Editing a nanobody against a Cro/Cl family regulator

The target was a Cro/Cl family transcriptional regulator from Chloroflexota.

Target sequence: MMAYWRVREIAEPERWSARKLAQASGLAYNTVWLIWTGKAKRADLETLEAIARVLKVTPGELIGSGEGATTVQEA

Starting nanobody, numbered sequentially rather than by an antibody scheme: QVQLVESGGGSVQAGGSLRLSCAASGSISSIRVMGWFRQAPGKEREGVAALRVLSRATYYANSVKGRFTVSLDNAKNTVYLQMNSLKPEDTALYYCAASEEIPNFRISDEEYDYWGQGTQVTVSA

Predicted complex (target, then binder):
Amino acid sequence: MMAYWRVREIAEPERWSARKLAQASGLAYNTVWLIWTGKAKRADLETLEAIARVLKVTPGELIGSGEGATTVQEA
Amino acid sequence: QVQLVESGGGSVQAGGSLRLSCAASGSISSIRVMGWFRQAPGKEREGVAALRVLSRATYYANSVKGRFTVSLDNAKNTVYLQMNSLKPEDTALYYCAASEEIPNFRISDEEYDYWGQGTQVTVSA
């Protein structure tokens, strides 16, 4: 199984852009852009927390596994 | 101001199904999430299900997951709660609620701004 980023998947339908998300989370644009495009190979836990807080999800929801769709269990 | 009107409540035997409706009217363009809550006699009000209006992402309490489905008809500004495989412990007054802000990843009634008057659901053994 391979991990992948779900940030764009979660954020874009809620009318976020990578730039707006970076501004709201207090993160550098390039940091968020690499996550948004799925190219980031690592991120600090603080980065995940900042994005998750803005998107109102848990940090774990920002990452998916190679089985495809993951059902959110913690409503 | 947003008004929410629930309908569809009633009595059903265990194992049955009901579909609740919640029609929203007024200044609804700012609503970001709609949800269902319930309160059984002698218990605190608890969250049942919620739906984010734009993405259609859904959230469920563990006690109803797999049995209840929340959905939205944007053309009618109406949210539905399809309740299948009903149990006596589902007996409660069911409320529709809405918020202008997405709650922090849980179904907490303190984060919802608008409330309907409720519709009764009774499930007999």

All structures and binding outcomes here were predicted from models of the complex, not measured.

It seemed that L54I/T58A, when placed in the starting sequence, was unfavorable to predicted binding. In the binder's CDR2, L54 had rested against target E14 and R15, while binder T58 had no lasting contact. The mutant could not be placed reliably on the target. Isoleucine branches closer to the backbone than leucine and may have fitted that surface less well.

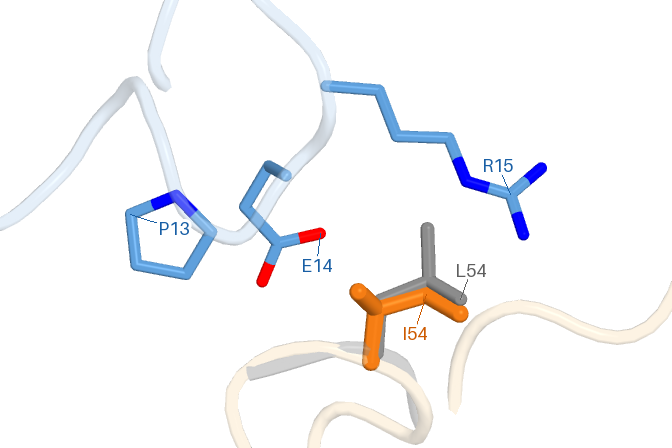
L54I overlaid on the parent pose near target P13, E14 and R15, with the old side chain gray, the new one orange and target residues blue. The close-ups each come from a single predicted structure, whose polar contacts are dashed; the text goes by what most predictions agree on, which may be fewer bonds.

Probably, R52P/I102E left the binder holding the target less tightly in the model. Binder R52 had hydrogen-bonded to the backbone of target L55 and K56, and I102 in CDR3 had leaned on that same lysine. No dependable pose emerged, but proline cannot donate such bonds, and glutamate's potential attraction to lysine evidently did not rescue the pair.

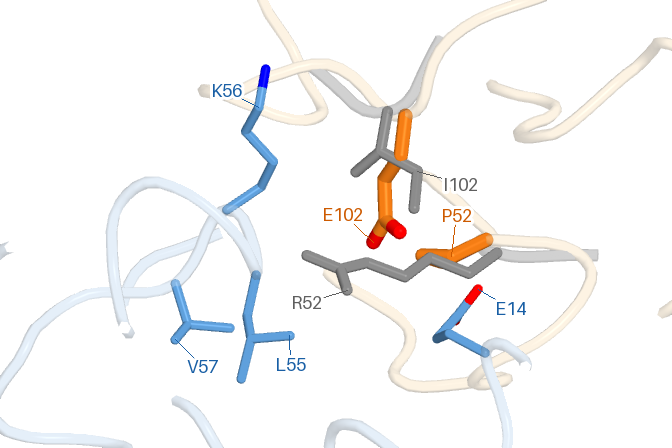
R52P/I102E overlaid on the parent pose near target E14, L55 and K56.

The L54V/Y59I mutant was expected to bind less avidly than the parent sequence. Binder L54 had covered target E14 and R15, and binder Y59 had lain against V72 and A75 in the target's tail. Both replacements were smaller and may have fallen short of those partners, though the new arrangement was uncertain.

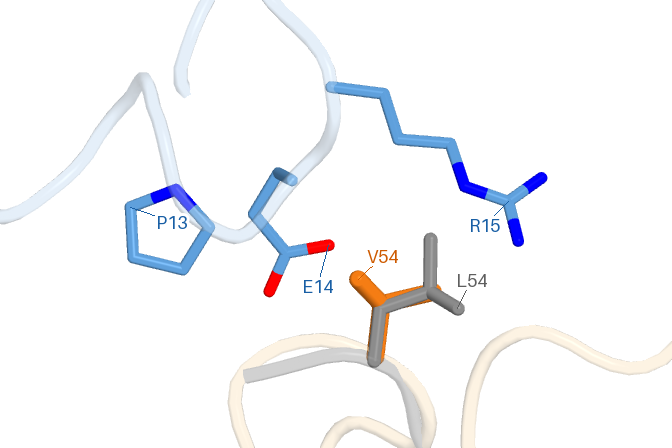
L54V overlaid on the parent pose near target P13, E14 and R15.

In the parent sequence, Y59W/R106F appeared unfavorable to modelled binding. Binder Y59 had met target V72 and A75, while R106 in CDR3 only grazed A75. The edits added aromatic bulk near the tail and removed a positive charge. Without a trustworthy pose, either could have been responsible.

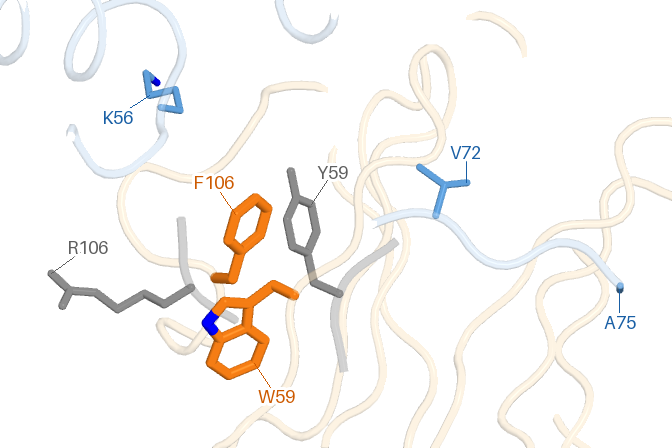
Y59W/R106F with target K56, V72 and A75.

S55L/I102D probably loosened the binder's predicted hold. Binder S55 had nestled against target E14 and hydrogen-bonded to it, a bond that a leucine side chain cannot make. Aspartate at binder position 102 offered little nonpolar surface to target K56, where isoleucine had rested. Both losses were plausible, but the mutant's contacts were unresolved.

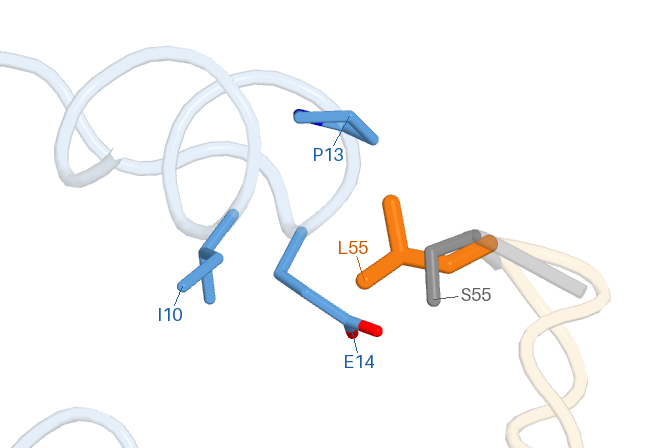
S55L overlaid on the parent pose near target I10, P13 and E14.

The I102Q/N104S mutant was predicted to bind less avidly than the parent sequence. Both CDR3 residues had engaged target K56, I102 by packing and N104 by a hydrogen bond. A lysine offers a hydrocarbon stem and a charged tip, and the polar glutamine and shorter serine may have served these less well. No reliable pose confirmed this.

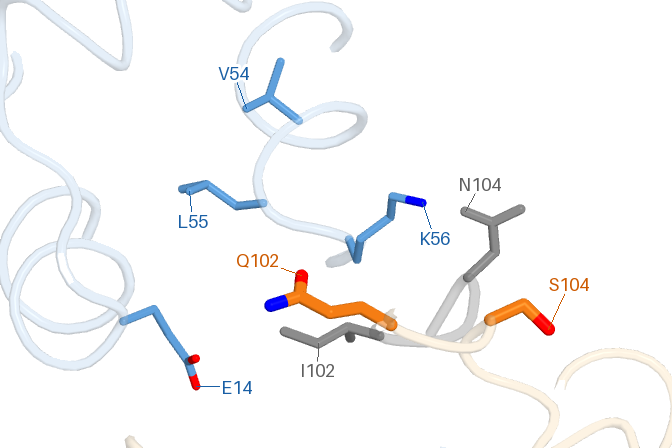
I102Q/N104S overlaid on the parent pose near target V54, L55 and K56.

It seemed that Y59I/N104W worked against computed binding, and the mutant found no convincing placement. The binder gave up the ring that had met target V72 and A75, along with the amide that had bonded to target K56. Tryptophan may have been too bulky to stand in for that asparagine.

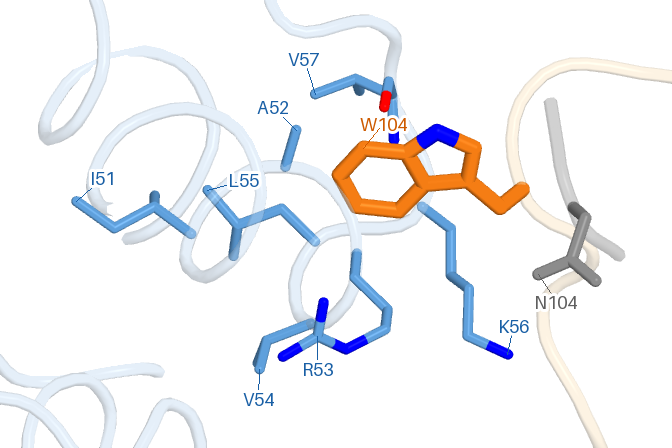
N104W overlaid on the parent pose near target residues I51 through V57.

Probably, N104I/R106G left the modelled binder less tightly attached. Isoleucine could not reproduce the side-chain hydrogen bond from binder N104 to target K56. Binder R106 had only brushed target A75, but glycine may have made CDR3 more flexible. The new contacts could not be established.

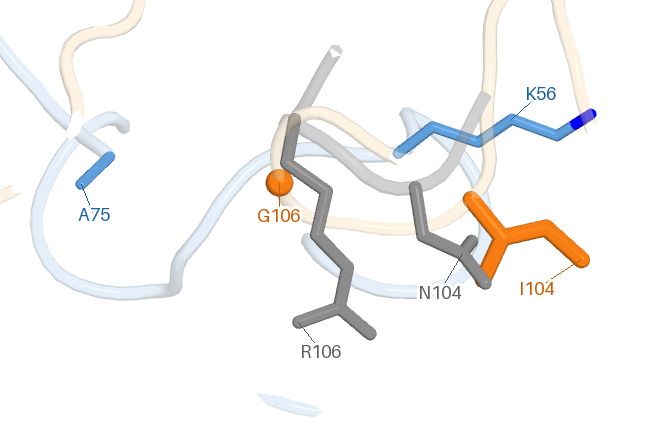
N104I/R106G with target K56 and A75.

The R52P/Y59R mutant was expected to bind less avidly than the parent sequence. Proline again removed the binder side chain that reached the backbone of target L55 and K56, while arginine replaced the ring beside target V72 and A75. With the pose uncertain, this only suggested that a positive charge elsewhere in CDR2 was no substitute for R52.

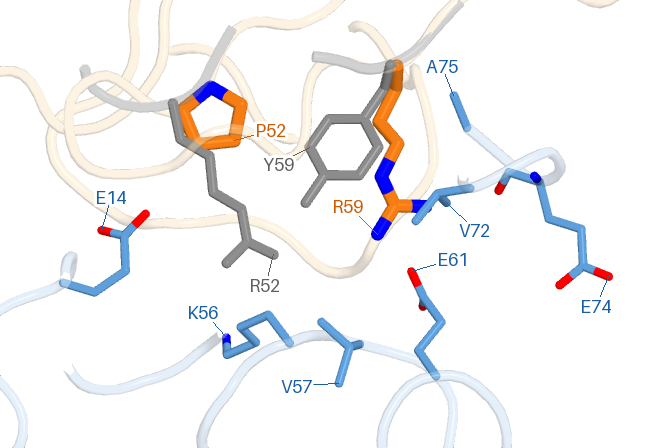
R52P/Y59R overlaid on the parent pose near target E14, K56, E61 and V72.

It seemed that S55N/T58A, when placed in the parent sequence, was favorable to predicted binding. Binder N55 kept serine's packing and hydrogen bond with target E14, and also met P13 and bonded to the backbone of I10. The longer amide apparently extended the reach while preserving polarity. Binder A58 only skimmed target A75, though its contribution could not be separated.

Elsewhere, binder R52 gained a salt bridge to target E14 and binder Y59 a hydrogen bond to target E61, while framework K65 lost contact with target Q73. This mutant became the parent sequence.

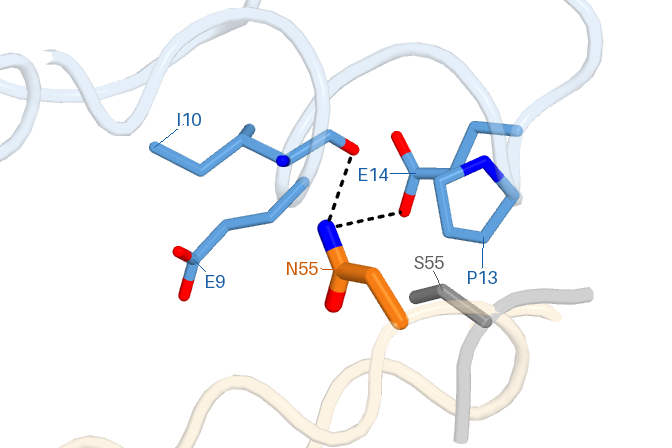
S55N with target E9, I10, P13 and E14.

N55Y/R106Y probably weakened the computed binding. In the new parent sequence, binder R106 formed a salt bridge with target E61, which neutral tyrosine could not retain. A large ring at binder position 55 was also unlikely to reproduce asparagine's bonds to target I10 and E14. The mutant had no well-defined pose.

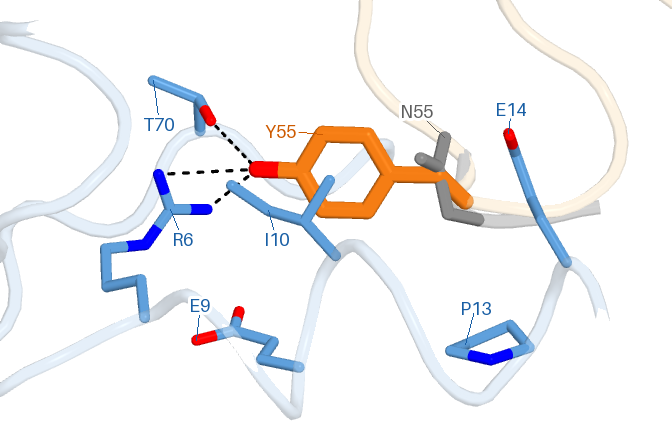
N55Y with target residues including I10, P13 and E14.

The R32Y/R52D mutant was predicted to bind far less avidly than the parent sequence. R32 in CDR1 had no persistent contact, whereas binder R52 linked target E14 with the backbone of L55 and K56. Aspartate was shorter and oppositely charged, so it may have turned attraction to E14 into repulsion, although no credible pose showed this.

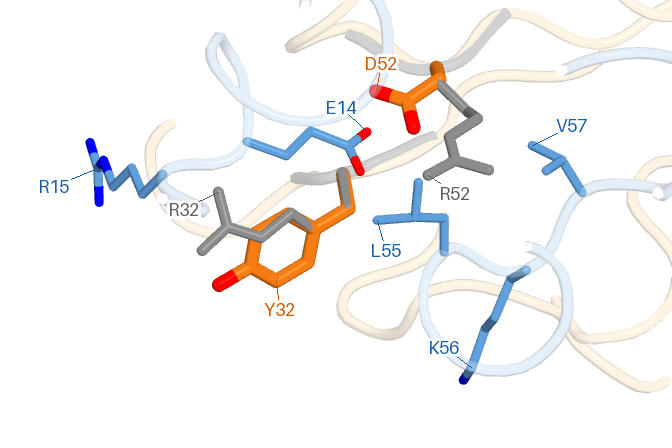
R32Y/R52D overlaid on the parent pose near target E14, R15, L55 and K56.

In the parent sequence, A57L/F105Y appeared strongly favorable to modelled binding. Binder A57 had made no stable contact, but L57 reached target I10 and T71, plausibly burying nonpolar surface that alanine left open. In CDR3, F105 had by then lost its original contacts with target K56, V57 and T58, and Y105 made no lasting ones. The contacts thus pointed toward leucine, but neither edit was tested alone. Both were carried into the new parent sequence.

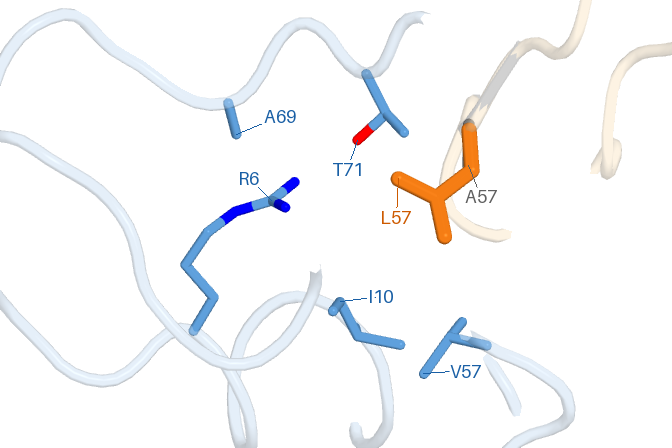
A57L, with the old binder overlaid on the new pose, near target R6, I10 and T71.

Probably, L54V/N55S left the binder with a much weaker predicted grip. Valine shortened the binder side chain resting on target E14, and the return to serine presumably gave up asparagine's reach to target I10 and P13. The mutant could not be positioned with confidence, but the result agreed with the earlier edits at both sites.

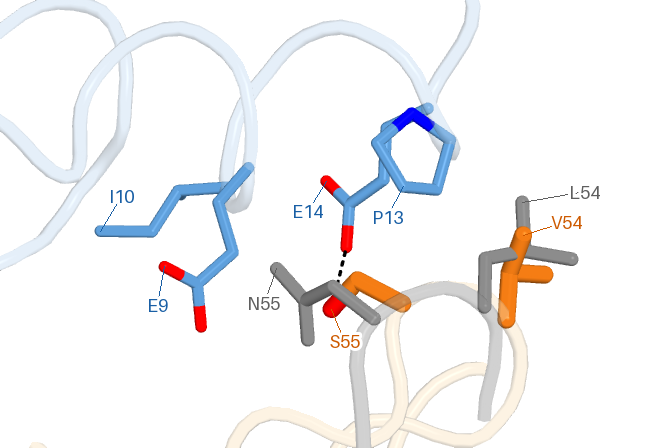
L54V/N55S with target E9, I10, P13 and E14.

The N55K/Y59L mutant was expected to bind far less avidly than the parent sequence. Lysine complemented target E14 in charge, but may have lacked the geometry that let binder N55 bond to both E14 and the I10 backbone. Leucine had no hydroxyl to continue the bond from binder Y59 to target E61. The resulting pose remained unclear.

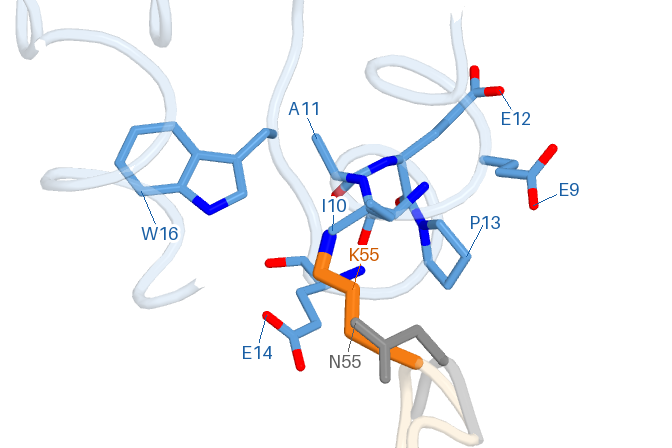
N55K overlaid on the parent pose near target E9, I10, P13 and E14.

It seemed that L57H/Y59N, when placed in the parent sequence, was strongly unfavorable to computed binding. Binder H57 kept contact with target I10, lost T71, and met target V57 and E61, hydrogen-bonding to the latter. Binder N59 also bonded to E61, as tyrosine had. These contacts did not explain so large a decline. Burying a polar histidine or losing the tyrosine ring may have cost more than the added bond repaid.

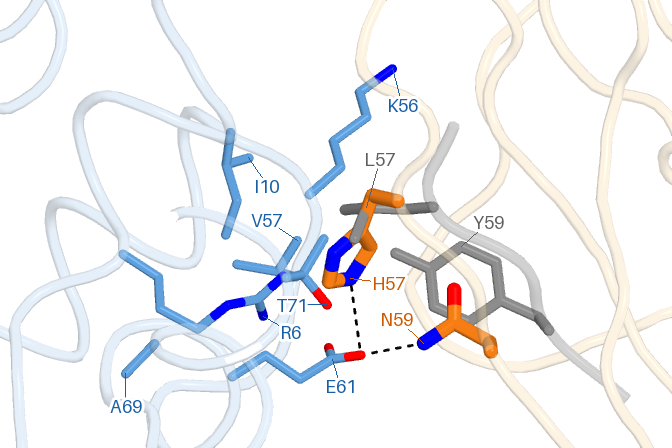
L57H/Y59N with target residues including I10, V57, E61 and T71.

The best design overall carried S55N/A57L/T58A/F105Y. It was predicted to bind far better than the starting nanobody, with moderate confidence in the modelled interface.

Final sequence: QVQLVESGGGSVQAGGSLRLSCAASGSISSIRVMGWFRQAPGKEREGVAALRVLNRLAYYANSVKGRFTVSLDNAKNTVYLQMNSLKPEDTALYYCAASEEIPNYRISDEEYDYWGQGTQVTVSA

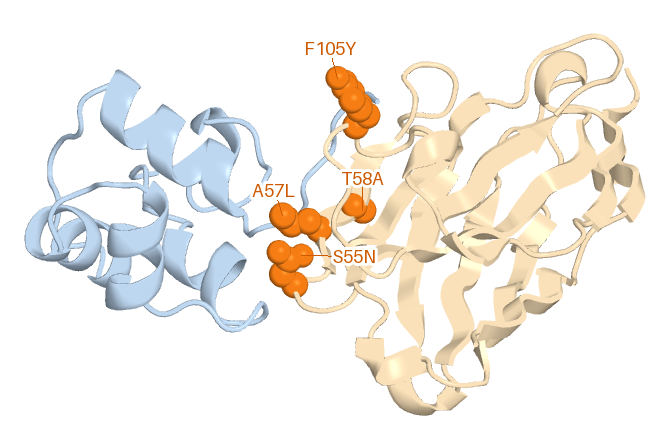
The final complex, with the target pale blue, the binder pale orange and side chains that differ from the start as orange spheres.

The predictions favored an interface carried mainly by CDR2, with polar partners for two target glutamates. Target E14 was met by an arginine at binder position 52, a leucine at 54 and an asparagine at 55. The arginine also bonded to the target backbone at L55 and K56, and the asparagine did so at I10. Target E61 took a hydrogen bond from binder Y59 and a salt bridge from binder R106. Aliphatic side chains completed the site, with binder L57 against target I10 and T71, and binder I102 against target K56, to which it also made a backbone hydrogen bond.

The predictions disfavored binders with proline or aspartate at 52, beta-branched residues at 54, bulky residues or a return to serine at 55, histidine at 57, polar or acidic residues at 102, or replacements of Y59, N104 or R106. Because every edit came paired with another, each of these preferences remained an inference.